# Reading a nanobody interface on FliW, swap by swap

An arginine stands out from one strand of the target site, offering a positively charged tip and a long stem that other side chains can lie against. The target is flagellar assembly factor FliW from Chromatiaceae, and the binder is a 116-residue nanobody. All structures and binding outcomes here were computed, not measured.

Target sequence: MADEERIAAEAPEELTFPNGIPGFEDHTQYRLTYSDIEAGRVYRLQSCTSPDAIFTLVEPTLYSLNYELQLTDEEEALLQAEHPEQILVLLIVWKPETPSPDNPGLHANITGPILINAEKGLGLQKVIDNPKLALNISA

Starting nanobody: QLQLVESGGGLVQAGGSLRLSCTASGSVVTMGWFRQGPGKEREFVAYIWVSDGSAYYADSVKGRFTISRDNAKNTLYLQMNSLKSEDTAVYYCAAIDAYDFFDYVWGKGTRVTVSS

Modelled complex:
Amino acid sequence: MADEERIAAEAPEELTFPNGIPGFEDHTQYRLTYSDIEAGRVYRLQSCTSPDAIFTLVEPTLYSLNYELQLTDEEEALLQAEHPEQILVLLIVWKPETPSPDNPGLHANITGPILINAEKGLGLQKVIDNPKLALNISA
Amino acid sequence: QLQLVESGGGLVQAGGSLRLSCTASGSVVTMGWFRQGPGKEREFVAYIWVSDGSAYYADSVKGRFTISRDNAKNTLYLQMNSLKSEDTAVYYCAAIDAYDFFDYVWGKGTRVTVSS
Repeated sequence: MADEERIAAEAPEELTFPNGIPGFEDHTQYRLTYSDIEAGRVYRLQSCTSPDAIFTLVEPTLYSLNYELQLTDEEEALLQAEHPEQILVLLIVWKPETPSPDNPGLHANITGPILINAEKGLGLQKVIDNPKLALNISA
Repeated sequence: QLQLVESGGGLVQAGGSLRLSCTASGSVVTMGWFRQGPGKEREFVAYIWVSDGSAYYADSVKGRFTISRDNAKNTLYLQMNSLKSEDTAVYYCAAIDAYDFFDYVWGKGTRVTVSS
């Protein structure tokens, strides 16, 4: 792998979260950027109007997780979803206070994935009440 | 590692102006200014997106402060006009590194003191 093949996206994707994100409901306008690193693609979701509302996101495959989500009618309407393939699923990650032995040493919110329709510029956070609905783990 | 170097702080009379500068040593996604007054938590002041120059301001400084950036010099500016005593704080430059995705990188801060 070439050492300097890191291509940062300089043009952020503009997203609207019509209901915001839980805990940050008054922040509806976000920009999404990403960079490719050796471990995979890392995203940053940052509020346009308040940089304190910022989230680091990764694809679930970094944790060998594959989501099979069933959206409610309201969620489909909020995302303007026509097909499941339109929806990018990302996990919020953070560095723990006390590092664990887990690679890459990050915690992930696996019950609250961020769902994005990039074609429509829309997003929401889905809260998964019953994990049986959503998760496949692959090796 | 990305480093941020601020300058331009000082003592100024109320109603006066100051211009802060911050130079980044590497590629950044956003740059901005935060401030921390005596006995207060750090608060957002203004920030700018490097890609298109879009700028955002805290309500308390709208109309008085202007953020800007010289892309060729990788330098962020904060023009502070109509300064008030409540603007007294240590002002920190902060940036989102294009290659480190978890935390803001912070400068050392530059002190602004507004006297009456």

Numbering runs sequentially along each chain and follows no antibody scheme. The starting nanobody, which could not be placed confidently on FliW, served as the first lead.

## 1. Y56T and F102A

The predicted binding call for Y56T with F102A was a loss. These swaps removed aromatic rings from the edge of the binder's CDR2 loop and from CDR3. Neither design had a reliable pose, so no contacts could explain the result.

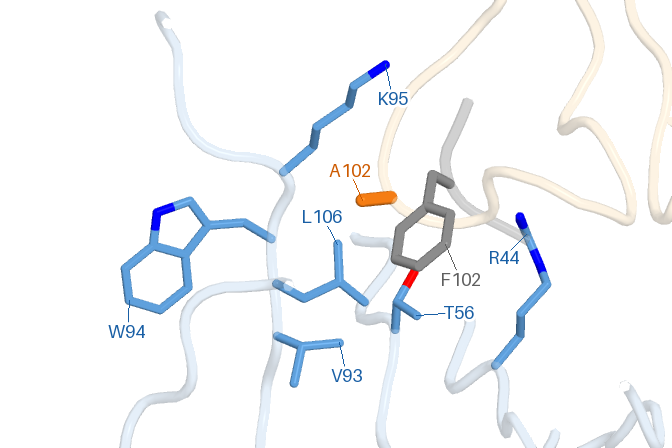
F102A beside target R44, T56, V93, W94, K95 and L106, with the old side chain gray, the new one orange and target residues blue. Dashes in these pictures mark polar contacts in a single prediction; only those that persist from model to model count as bonds in the text.

## 2. T30D and W49F

The short version for T30D with W49F: likely worse binding. The binder gained a negative charge in CDR1 and took a smaller ring in CDR2. Its placement stayed uncertain, leaving the cause open.

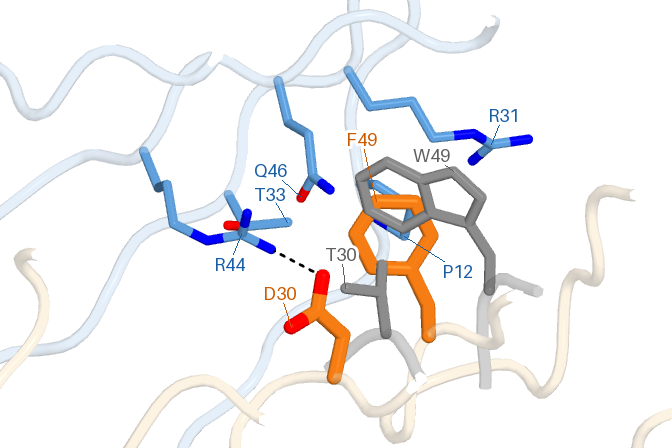
W49F and T30D with target P12, R31, T33, R44 and Q46.

## 3. V29I, T30M and S51D

On this prediction, V29I, T30M and S51D together would make binding weaker. Two CDR1 side chains grew and CDR2 acquired an acid, again with no trustworthy pose to interpret.

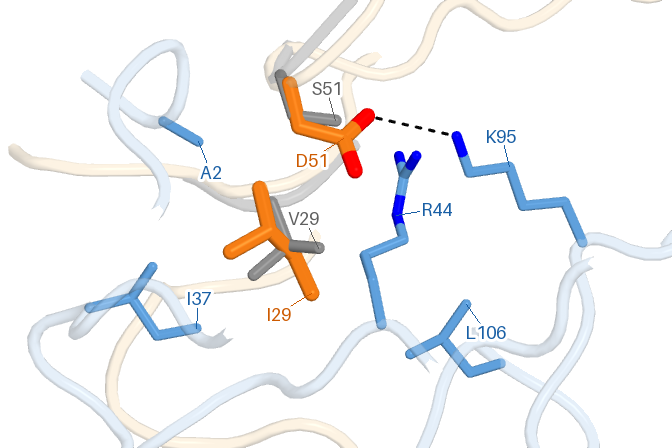
S51D and V29I, with the old binder laid onto the new pose, near target A2, I37, R44, K95 and L106.

## 4. I96L and A98D

The binder bearing I96L and A98D was predicted to engage the target more tightly than the current lead. A confident pose emerged, with CDR3 residue L96 resting against target R44 and I54, and D98 against target I7. Leucine branches farther from the backbone than isoleucine, which may have suited that surface, although this step did not separate the swaps. Both were carried forward.

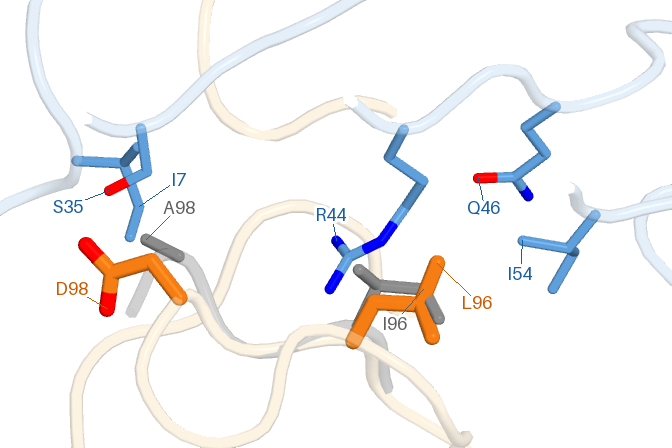
I96L and A98D with target I7, S35, R44, Q46 and I54.

## 5. V28T and F101I

Modeled here were V28T and F101I, and they appeared to impair binding severely. Binder V28 had made no lasting target contact, whereas F101 had lain across target Y34, S35, V42, Y43 and R44. The variant could no longer be placed reliably, and neither swap could be blamed alone.

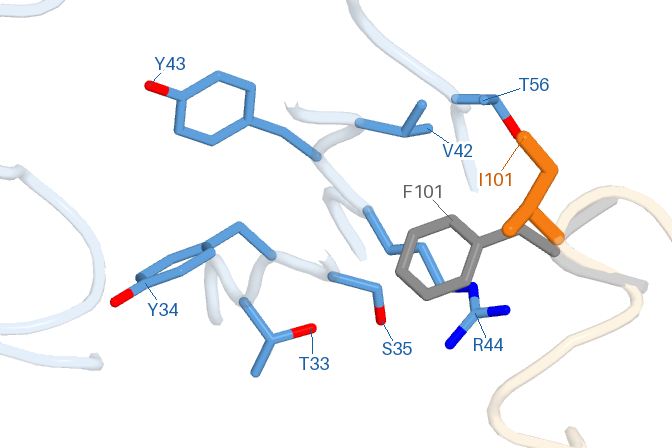
F101I with target T33, Y34, S35, V42, Y43, R44 and T56.

## 6. S54R, Y99N and F101I

The S54R, Y99N and F101I variant showed better predicted binding. In CDR2, S54 had hydrogen-bonded to target R31. The longer R54 lay against that residue and formed a salt bridge with target E14. Binder position 99 made no steady contact before or after. I101 kept only V42 of the phenylalanine's packing partners, but made a backbone hydrogen bond to target T56.

Elsewhere, binder T30 gained packing and a hydrogen bond with target Q46, and binder Y104 settled against target D52. Hydrogen bonds from binder Y47 and Y104 to the backbones of target C48 and P51 disappeared. The new charge pair plausibly helped, but was not tested alone. All three swaps entered the current lead.

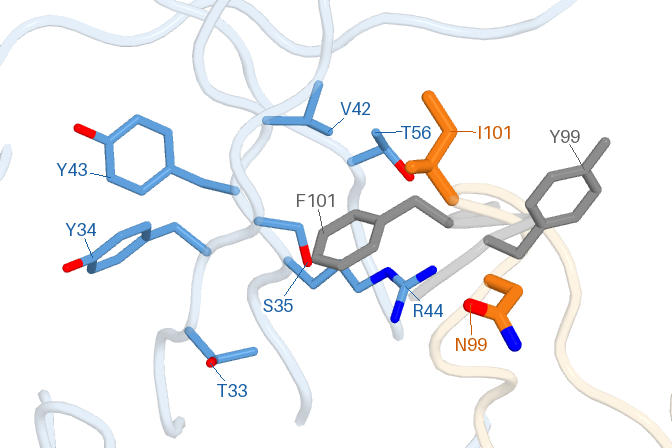
F101I and Y99N with target Y34, S35, V42, Y43, R44 and T56.

## 7. W49F, I101F and D103G

The computed binding call for W49F, I101F and D103G was a loss. Binder W49 had covered target P12, R31, T33 and Q46, while F49 reached only R31. F101 added packing against target S35, I37 and R44, and position 103 still had no steady contact. Binder T30 let go of target Q46, and binder D52 came near the like charge of target E13. Poorer coverage around the smaller ring at 49 may have outweighed any gains.

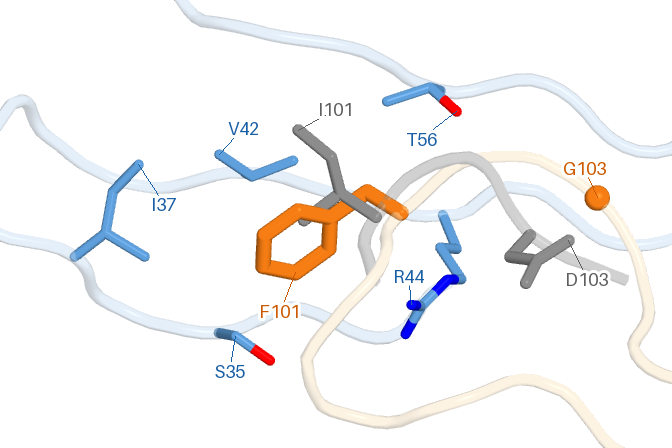
I101F and D103G with target S35, I37, V42, R44 and T56.

## 8. L96I and I101F

The short version for L96I with I101F: likely much worse binding. I96 still met target R44 and I54, and F101 again touched more of the target than isoleucine had. However, binder T30 lost target Q46, and framework residue F44 lost target T49. The altered CDR3 shapes may have shifted how the whole nanobody sat, a cost that local contacts would conceal.

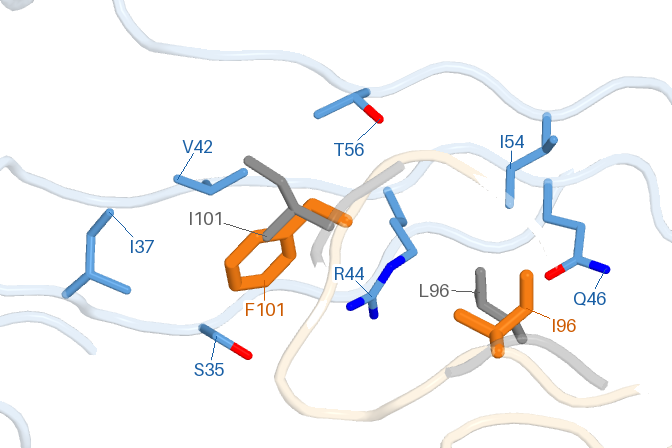
I101F and L96I with target S35, I37, V42, R44, Q46, I54 and T56.

## 9. Y56V

On this prediction, Y56V would make binding far weaker. The binder's tyrosine had hydrogen-bonded to target E14 and leaned on R31 and C48, whereas valine touched only T49. Contacts from binder T30 to target Q46 and binder F34 to target D52 also vanished. As a lone swap, this tied the loss to position 56, where valine was probably too short to replace the ring.

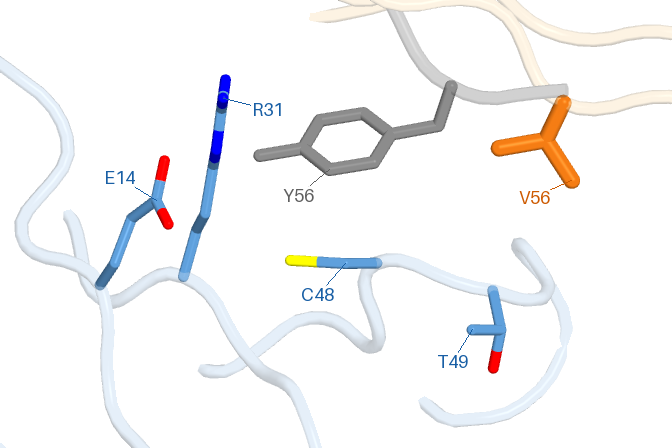
Y56V with target E14, R31, C48 and T49.

## 10. S51D, L96E and D98E

The binder bearing S51D, L96E and D98E was expected to engage the target far less tightly than the current lead. Binder S51 had only grazed target E10 and P12, and D98 had grazed S35 and R44, while L96 had packed against R44 and I54. No dependable pose remained. A charge on the hydrophobic contact at 96, or an acid near target E10, could have been responsible.

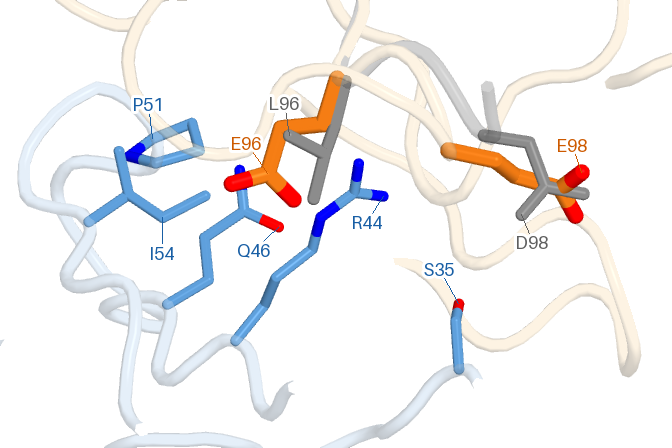
L96E and D98E, with the variant laid onto the earlier design's pose, near target S35, R44, Q46, P51 and I54.

## 11. W49F and L96I

This step modeled W49F with L96I, which appeared to impair binding greatly. F49 retained target R31 and T33 but gave up P12 and Q46. I96 kept leucine's partners, yet neighboring D97 lost its backbone hydrogen bond to target R44, and binder T30 again lost Q46. Together with step 8, this suggested that branching close to the backbone at 96 fitted poorly.

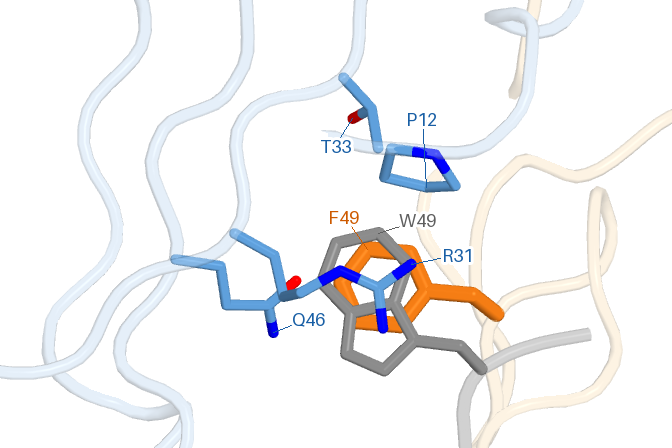
W49F with target P12, R31, T33 and Q46.

## 12. L96Y and D98G

The L96Y and D98G variant showed much poorer predicted binding. Y96 hydrogen-bonded to target R44 and still lay against it, but lost leucine's contact with I54. G98 only brushed target S35. Binder R54 gained a salt bridge to target E13, while binder T30, W49 and R54 each lost some packing. New polar bonds apparently could not make up for a poorer fit, and glycine may also have loosened the loop.

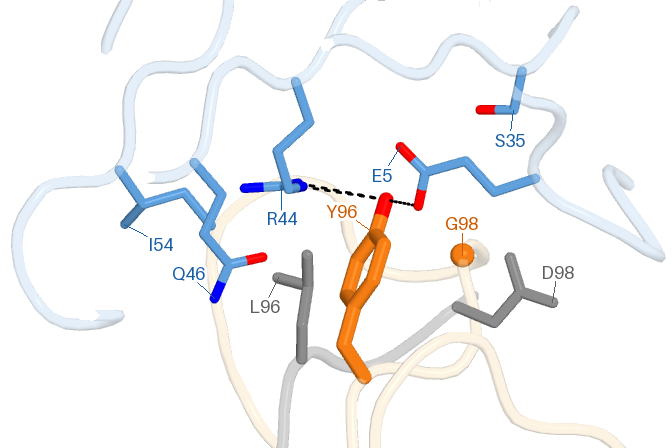
L96Y and D98G with target E5, S35, R44, Q46 and I54.

## 13. D52G and F102Y

The predicted binding call for D52G with F102Y was a large loss. Binder D52 had formed a salt bridge with target R31, and F102 had nestled among target T56, V93, W94, K95 and L106. The variant had no convincing placement. Deleting the charge pair or pushing a hydroxyl into a largely nonpolar patch could each explain this.

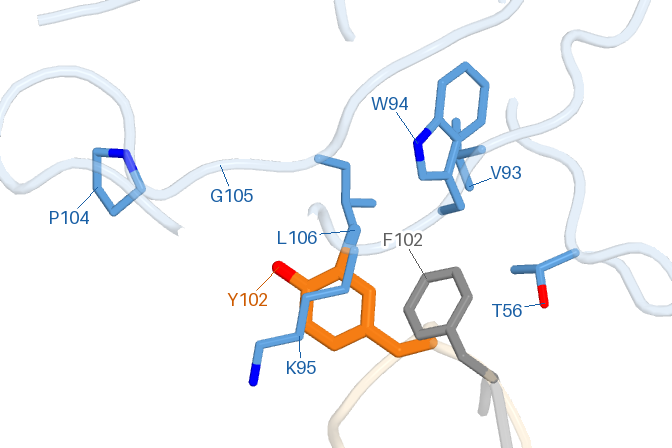
F102Y with target T56, V93, W94, K95, P104, G105 and L106.

## 14. S51V and D98T

The short version for S51V with D98T: likely worse binding. V51 packed against target P12, which serine had only skimmed, and T98 stayed as marginal to target S35 and R44 as aspartate had been. These contacts did not explain the decline.

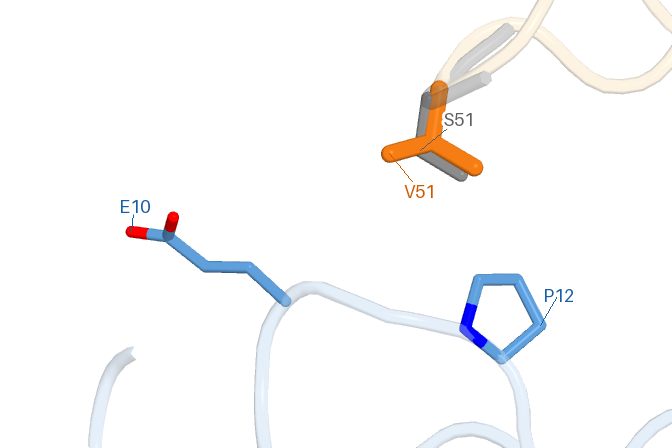
S51V with target E10 and P12.

## 15. D103G

On this prediction, D103G would make binding stronger. The CDR3 aspartate had held no steady target contact, and glycine only brushed target R44, so direct contacts explained little. Glycine may have eased the loop's backbone or removed an unhelpful charge. The swap was kept. It had also been part of step 7, where its companions evidently masked any benefit.

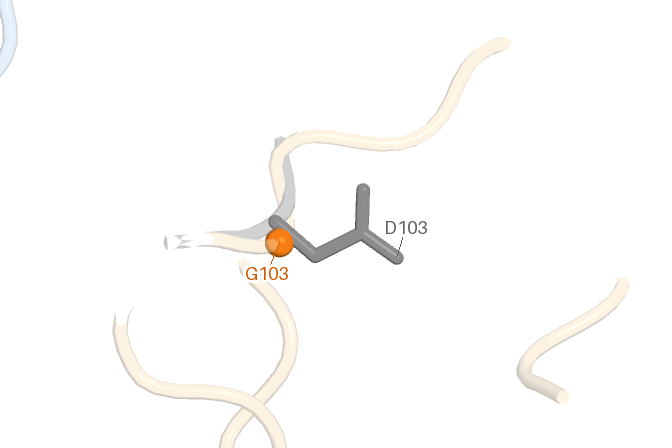
D103G, with no target residue close enough to be drawn.

## 16. Y56W, L96R and F102L

The binder bearing Y56W, L96R and F102L was modeled as engaging the target far less tightly than the current lead. Three packing positions changed at once: Y56 on target R31 and C48, L96 on target R44 and I54, and F102 on the patch around target W94. A reliable pose was lost. Arginine beside target R44 may have been repelled, though either change in size at 56 or 102 could also have mattered.

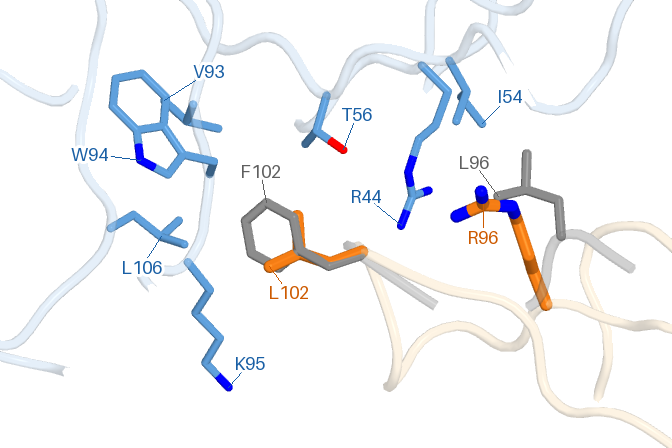
F102L and L96R with target R44, I54, T56, V93, W94, K95 and L106.

## What FliW wants from a binder

The best design came from step 15 and carried S54R, I96L, A98D, Y99N, F101I and D103G. Its predicted binding was far better than the starting nanobody's, with moderate confidence in the modeled interface.

Final nanobody: QLQLVESGGGLVQAGGSLRLSCTASGSVVTMGWFRQGPGKEREFVAYIWVSDGRAYYADSVKGRFTISRDNAKNTLYLQMNSLKSEDTAVYYCAALDDNDIFGYVWGKGTRVTVSS

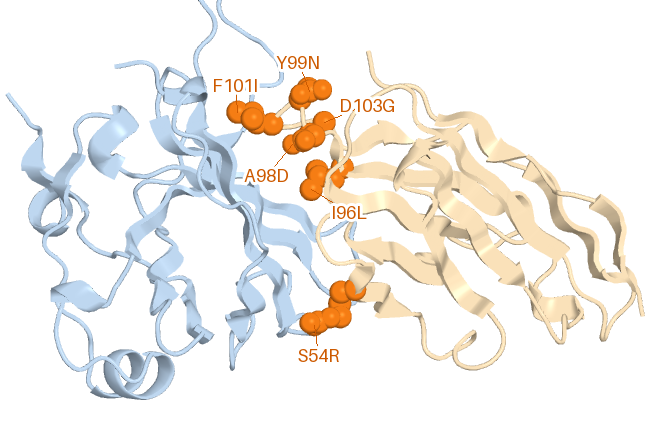
The whole final complex, with the target pale blue, the binder pale orange and side chains that differ from the start as orange spheres.

The predictions favored a CDR3 that combined hydrophobic packing with backbone hydrogen bonds. Leucine at 96 lay on target R44 and I54, isoleucine at 101 on V42 and T56, and phenylalanine at 102 on the patch around W94. Binder residues 97, 100 and 101 made backbone hydrogen bonds with target R44, and glycine was preferred to aspartate at 103.

Around target R31, the favored arrangement was tryptophan at 49 and tyrosine at 56 for packing, aspartate at 52 for a salt bridge, and arginine at 54 reaching target E14. Binder T30 hydrogen-bonded to target Q46, a link missing from several poorer variants. Binder aromatics F34, F44, Y47 and Y104 covered the target stretch from S47 to I54.

The predictions most directly disfavored shrinking Y56 to valine. Evidence from combined swaps also argued against isoleucine, tyrosine or a charge at 96, a smaller ring at 49, losing the acid at 52, and replacing F102. Extra contacts at one position did not ensure better predicted binding when others across the interface slipped.